Researcher: The target is an Arc family DNA-binding protein from Stenotrophomonas: MTADAPHFKIRLPRTLKAKLDQASRLSGLSITAEIVYRLEDSFASIETKMLEHRFDELDTVNREIDDLQAFIDKGDADKQAIENARTQLQSLQRWHELLIDQVSHLTMEVSKQQEQSPPKRASRK

The starting nanobody, numbered sequentially, is: DVQLQASGGGSVQAGGSLRLSCVASQNISSFSMLGWYRQVPGSQRERVALIFDDVTFAAGSVEGRFTISRDNAKNSIYLQMNNLKPEDSAVYYCRAVDDLSYWGQGTQVTVSS

Modeller: All structures and binding effects here are computed, not measured, and may be mistaken.

Researcher: The first step is L100R, at a CDR3 leucine with no stable target contact. Which way does it push binding?

Modeller: Nowhere, in the prediction. The arginine finds no lasting partner either, so the starting design remains the current lead.

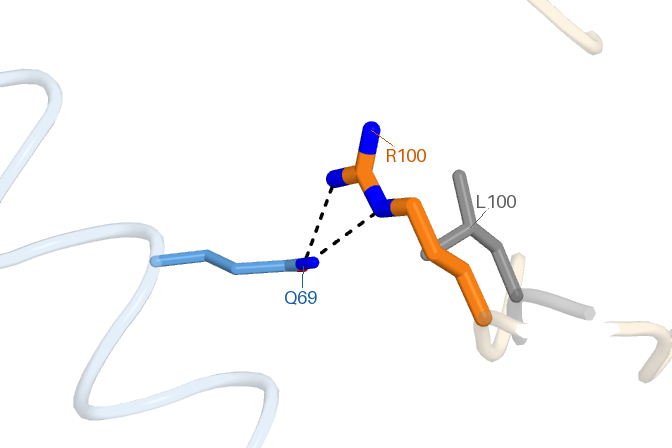
L100R near target Gln69, with the old side chain gray, the new one orange and target residues blue. The close-ups each come from a single predicted structure, whose polar contacts are dashed; the text counts only contacts that most of the models share.

Researcher: In CDR2, Phe52 rests on the target's Ile100, Val103, Ser104 and Thr107, and Phe57 on its Leu51 and Phe55. True or false: F52W+F57M strengthens binding.

Modeller: False; predicted binding weakens, and no reliable pose emerges. Both phenylalanines may suit their largely nonpolar patches, but the edits can't be judged separately.

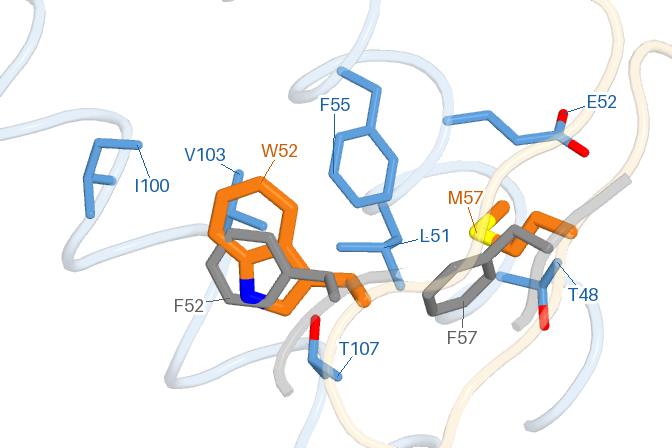
F52W+F57M with target Leu51, Phe55, Ile100, Val103 and Thr107.

Researcher: Ser32 in CDR1 only grazes target Ile100. Would S32R make the binder better?

Modeller: Probably, yes. Arginine hydrogen-bonds to target Ser104, so its longer reach seems useful. This becomes the current lead.

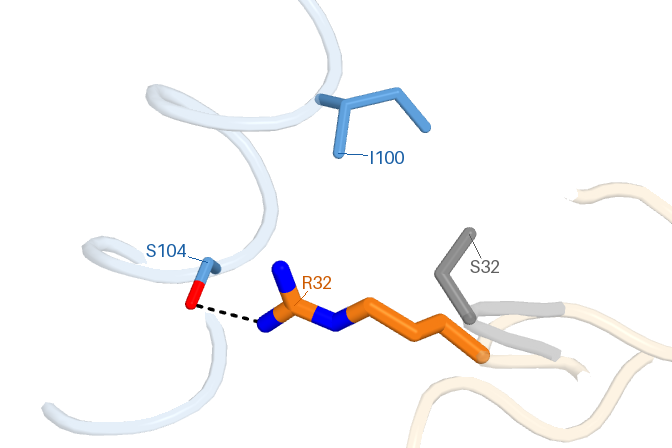
S32R with target Ile100 and Ser104.

Researcher: R32Q+F52L replaces that Ser104 partner and the ring lying against target Val103. Which binds more strongly, variant or current lead?

Modeller: The current lead, by a wide predicted margin. The variant has no dependable pose; losing the charge, the ring or both could be responsible.

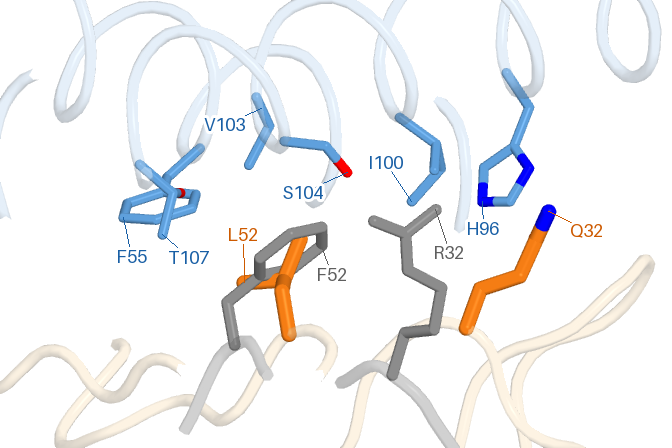
R32Q+F52L with target Ile100, Val103, Ser104 and Thr107.

Researcher: F52H changes only that ring, on the target's Ile100 to Thr107 stretch. Where does binding go?

Modeller: Downward, as computed, with the pose uncertain. Histidine is smaller and more polar, probably a poor cover for these nonpolar side chains.

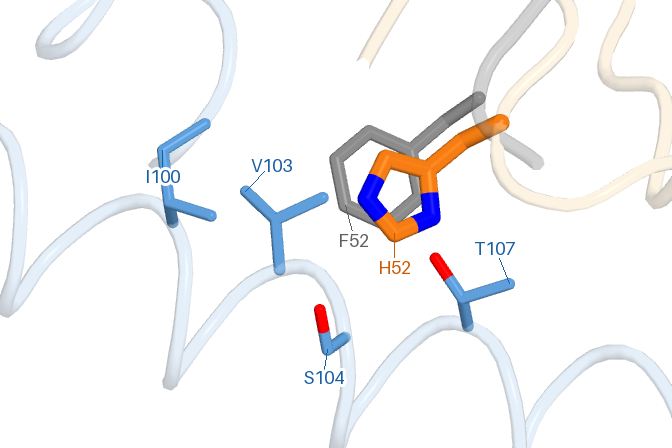
F52H with target Ile100, Val103, Ser104 and Thr107.

Researcher: Val55 in CDR2 touches target Thr107, while binder Leu100 still lacks a partner. True or false: V55S+L100R strengthens binding.

Modeller: True, predicted binding improves, and both edits carry forward. Ser55 touches target Thr107 and Met108, and Arg100 forms a salt bridge with target Asp66. Binder Arg32 trades target Ser104 for Ile100 and a salt bridge with Asp101. Charge pairing may help, though L100R alone changed little earlier.

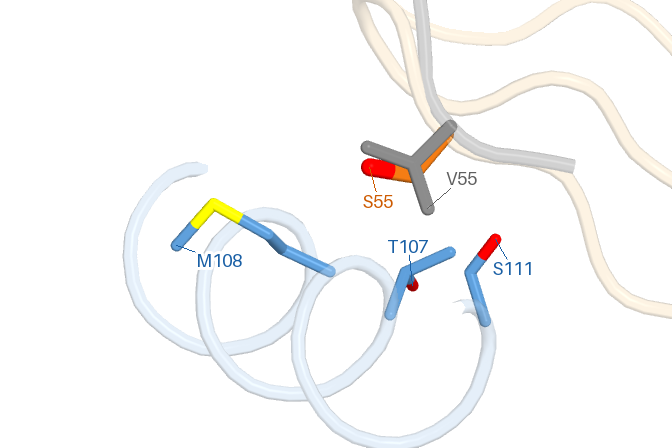
V55S with target Thr107, Met108 and Ser111, the old binder overlaid on the new pose.

Researcher: Met33 in CDR1 now just brushes target Leu58, and Val97 in CDR3 brushes target Asn62, His96 and Ile100. Would M33E+V97Y help?

Modeller: Probably, yes; this is the new current lead, in a shifted pose. Glu33 hydrogen-bonds to the target's Asn62 and His96 and lies against its Leu58, His96 and Ile100. Tyr97 meets target Ile65 and His96. Together they appear to engage a surface that was only loosely touched.

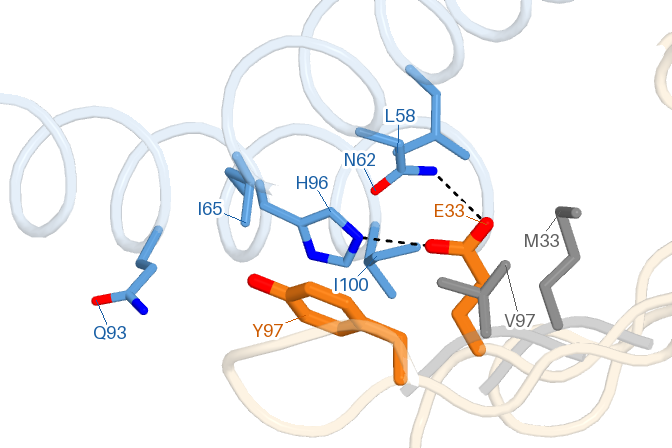
M33E+V97Y with target Leu58, Asn62, Ile65, His96 and Ile100.

Researcher: Phe52 now covers target Phe55, Val103, Ser104 and Thr107. How does F52Y rank against the current lead?

Modeller: They look equivalent, so phenylalanine stays. Tyrosine keeps that packing and adds a hydrogen bond to target Thr107. The shared six-membered ring seems to be what counts.

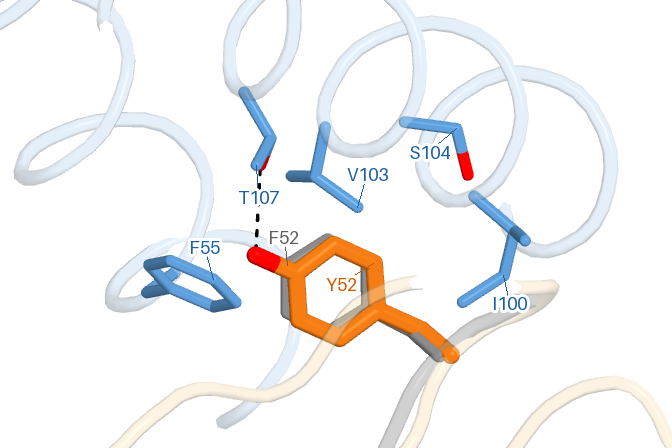
F52Y with target Phe55, Val103, Ser104 and Thr107.

Researcher: E33Q alters the glutamate bonded to target Asn62 and His96. In which direction does binding move?

Modeller: Downward, in the prediction. Glutamine is nearly the same size, yet makes only glancing contact. That suggests the carboxylate matters, perhaps because both its oxygens can accept hydrogen bonds.

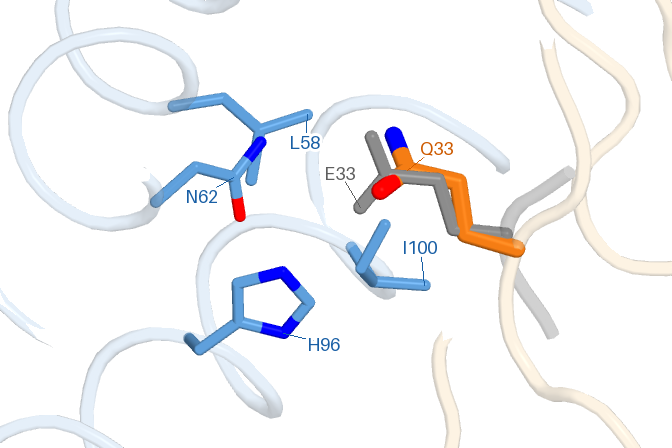
E33Q with target Leu58, Asn62, His96 and Ile100.

Researcher: Leu50 in CDR2 leans on target Phe55. True or false: L50W strengthens binding.

Modeller: False; modelled binding is weaker. Tryptophan still touches that ring, but binder Arg32 loses target Ile100 and Asp101, and Glu33 stops packing against target His96. The added bulk may unsettle CDR1.

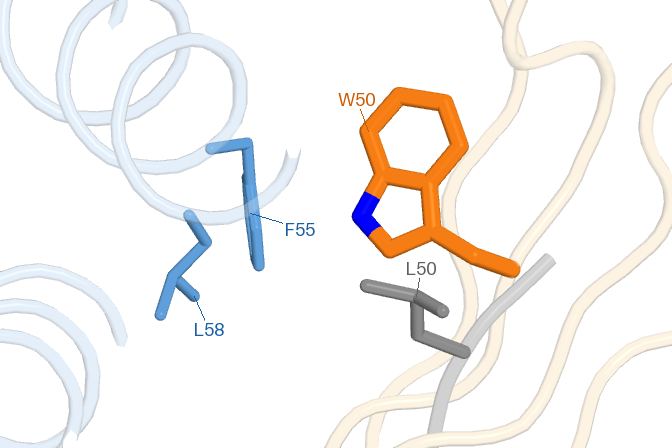
L50W with target Phe55 and Leu58.

Researcher: Binder Phe52 and Phe57 both contact target Phe55. Would F52G+F57D be an improvement?

Modeller: Probably not; it looks far worse, with no trustworthy pose. Removing both rings and putting a charge beside a nonpolar patch likely undermines the hydrophobic contact.

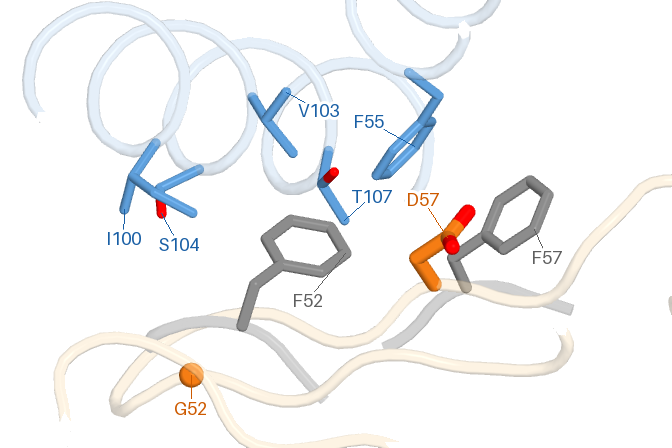
F52G+F57D with target Phe55, Ile100, Val103, Ser104 and Thr107.

Researcher: Binder Arg100 currently touches target Gln69 and pairs with Asp73. Which binds more strongly, R100H or the current lead?

Modeller: Neither, as computed, so arginine stays. Histidine keeps the Gln69 contact, and the backbone of binder Ser101 gains a hydrogen bond there. The salt bridge appears dispensable.

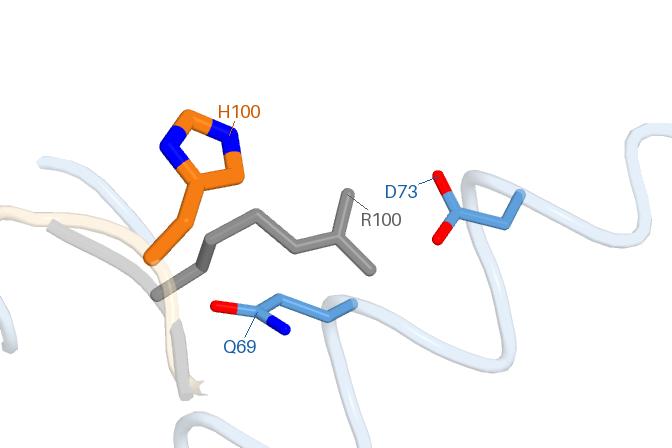
R100H with target Gln69 and Asp73.

Researcher: Leu50 sits against target Phe55, and Ser101 in CDR3 hydrogen-bonds to target Asp66. Which way does L50M+S101H push binding?

Modeller: The prediction points downward. His101 bonds to target Asn62 and Asp66, but Met50 has no stable contact, and binder Glu33 loses its bond to Asn62. Histidine may compete for that partner, though either edit could be the cause.

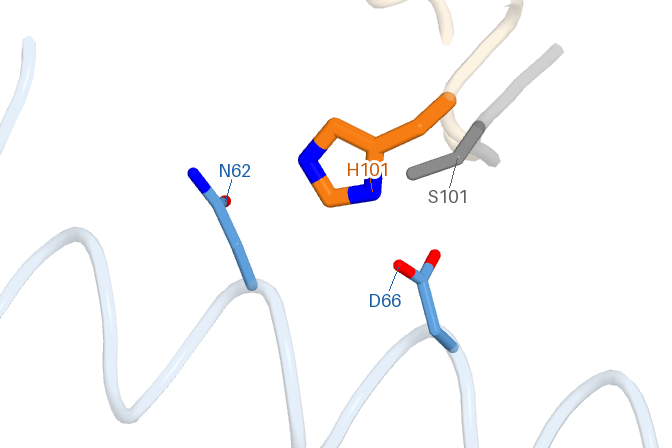
S101H with target Asn62 and Asp66.

Researcher: Tyr97 rests on target Ile65 and His96. Binder Asp99 bonds through its backbone to target Gln93 and sits near the like-charged Glu97. True or false: Y97Q+D99L strengthens binding.

Modeller: False; it is predicted to weaken, and the pose moves. Leu99 lies against target Gln93 and His96, while Gln97 takes over the bonds to target Asn62 and His96 from binder Glu33. Displacing the glutamate may outweigh any relief of repulsion.

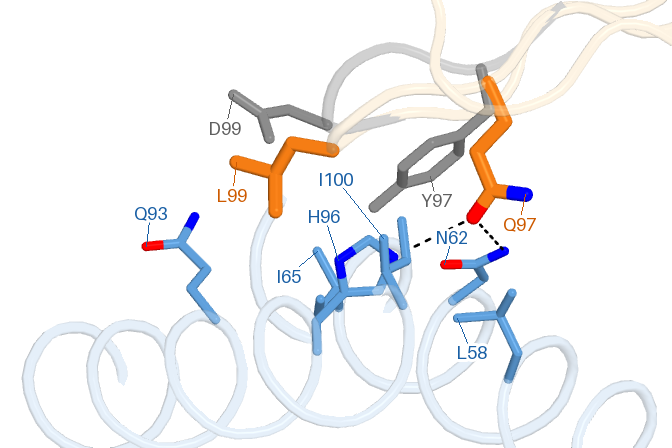
Y97Q+D99L with target Leu58, Asn62, Gln93 and His96, the old binder overlaid on the new pose.

Researcher: Asp53 in CDR2 hydrogen-bonds to target Ser104, close to the like-charged Asp101, and Phe52 covers the neighbouring patch. Would F52L+D53I improve the binder?

Modeller: Probably not; it looks much worse and yields no credible pose. The variant gives up both a ring and a hydrogen-bonding side chain, and their shares are unresolved.

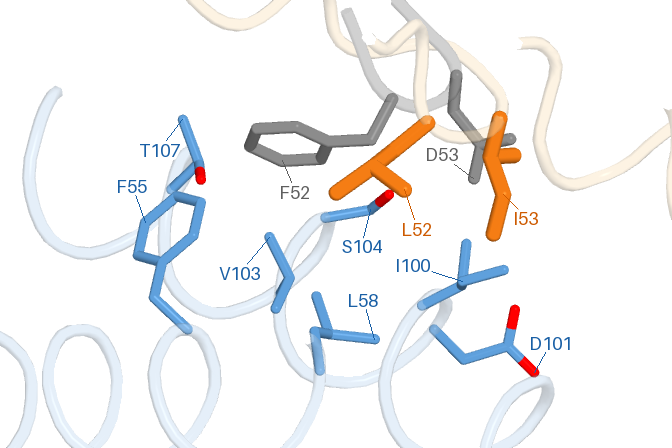
F52L+D53I with target Phe55, Asp101, Val103, Ser104 and Thr107.

Researcher: L50W+D53E enlarges the residues touching target Phe55 and Ser104. How does it rank?

Modeller: The current lead is predicted to bind far more strongly. Both contacts survive, but binder Glu33 loses its bond to target Asn62, and Ser55 leaves target Thr107. The drop exceeds that of L50W alone, suggesting the longer acid adds a cost.

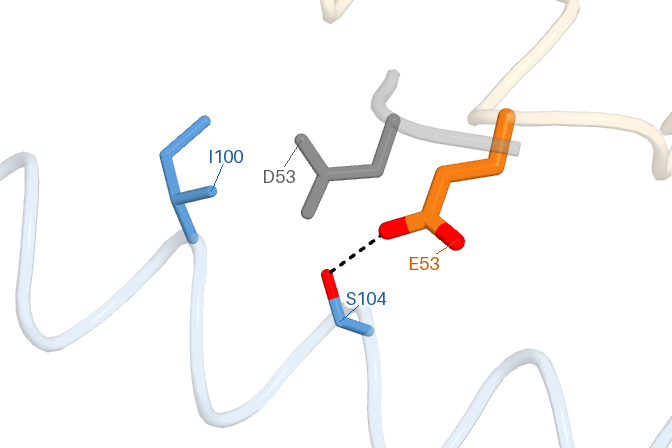
D53E with target Ile100 and Ser104.

Researcher: Arg32 touches target Ile100 and pairs with Asp101; Arg95 in CDR3 hydrogen-bonds to target Asn62. Where does R32D+R95T send binding?

Modeller: Sharply downward in the prediction, with no reliable pose. Two positive charges vanish opposite an acidic surface, and Asp32 might repel target Asp101.

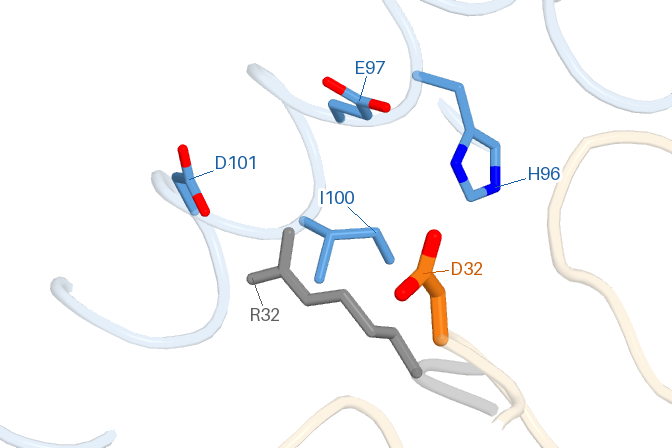
R32D with target His96, Glu97, Ile100 and Asp101, the variant overlaid on the earlier pose.

Researcher: R95N changes just the arginine bonded to target Asn62. True or false: it strengthens binding.

Modeller: False; computed binding falls. Asparagine holds no lasting contact, probably being too short, and binder Tyr97 slips off target Ile65.

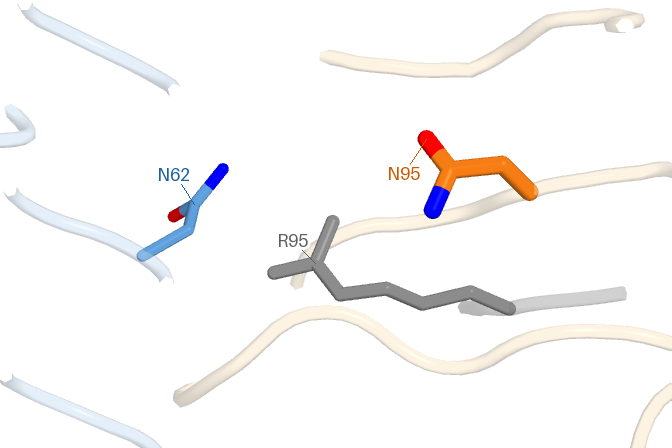
R95N with target Asn62.

Researcher: Binder Asp53 bonds to target Ser104, and Ser101 to target Asp66. Would D53S+S101H make a better binder?

Modeller: Probably not; it looks far worse. His101 contacts target Asn62, Ile65, Asp66 and Gln69, but Ser53 scarcely reaches the target. Binder Arg32 loses its salt bridge, and Glu33 its bond to target Asn62. The histidine's gains apparently can't offset those losses.

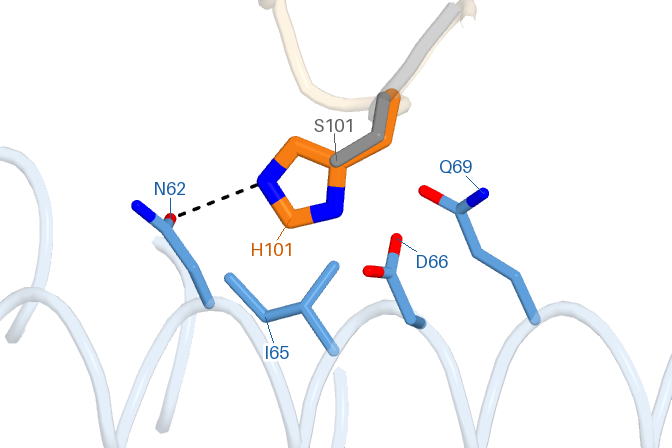
S101H with target Asn62, Ile65, Asp66 and Gln69.

Researcher: Which design comes out best overall?

Modeller: The one carrying S32R+M33E+V55S+V97Y+L100R. It is predicted to bind far better than the start, with moderate confidence in its interface: DVQLQASGGGSVQAGGSLRLSCVASQNISSFRELGWYRQVPGSQRERVALIFDDSTFAAGSVEGRFTISRDNAKNSIYLQMNNLKPEDSAVYYCRAYDDRSYWGQGTQVTVSS

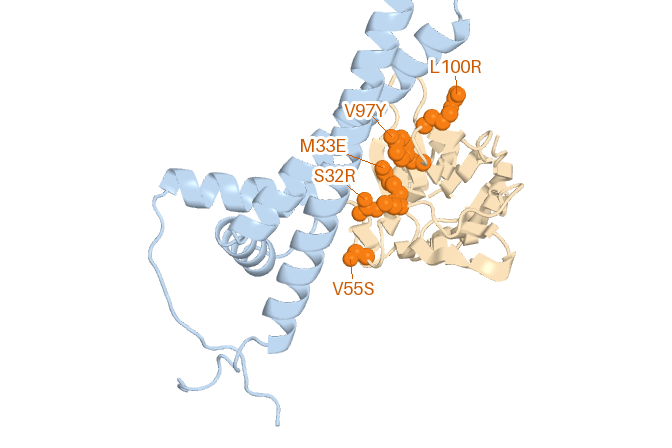
The final complex, with the target pale blue, the binder pale orange and side chains differing from the start as orange spheres.

Researcher: What does this target want from a binder?

Modeller: The predictions favor nonpolar cover for its helical patch around Phe55, Val103 and Thr107: phenylalanine or tyrosine at binder position 52, supported by Leu50 and Phe57.

On the polar side, they favor binder Arg32 near target Asp101, Glu33 bridging target Asn62 and His96, and Arg95 reaching Asn62. Binder Tyr97 covers target Ile65 and His96, though it was never tested alone. Framework Arg47, also untested, pairs with target Asp56 and Asp59. Binder position 100 is tolerant.

They argue against histidine at binder position 52, tryptophan at 50, glutamine at 33 and asparagine at 95. Keeping binder Asp53 and Ser101 looks safer, although both changed only alongside other edits. Above all, new contacts tend not to pay when they disturb the binder's Arg32 or Glu33.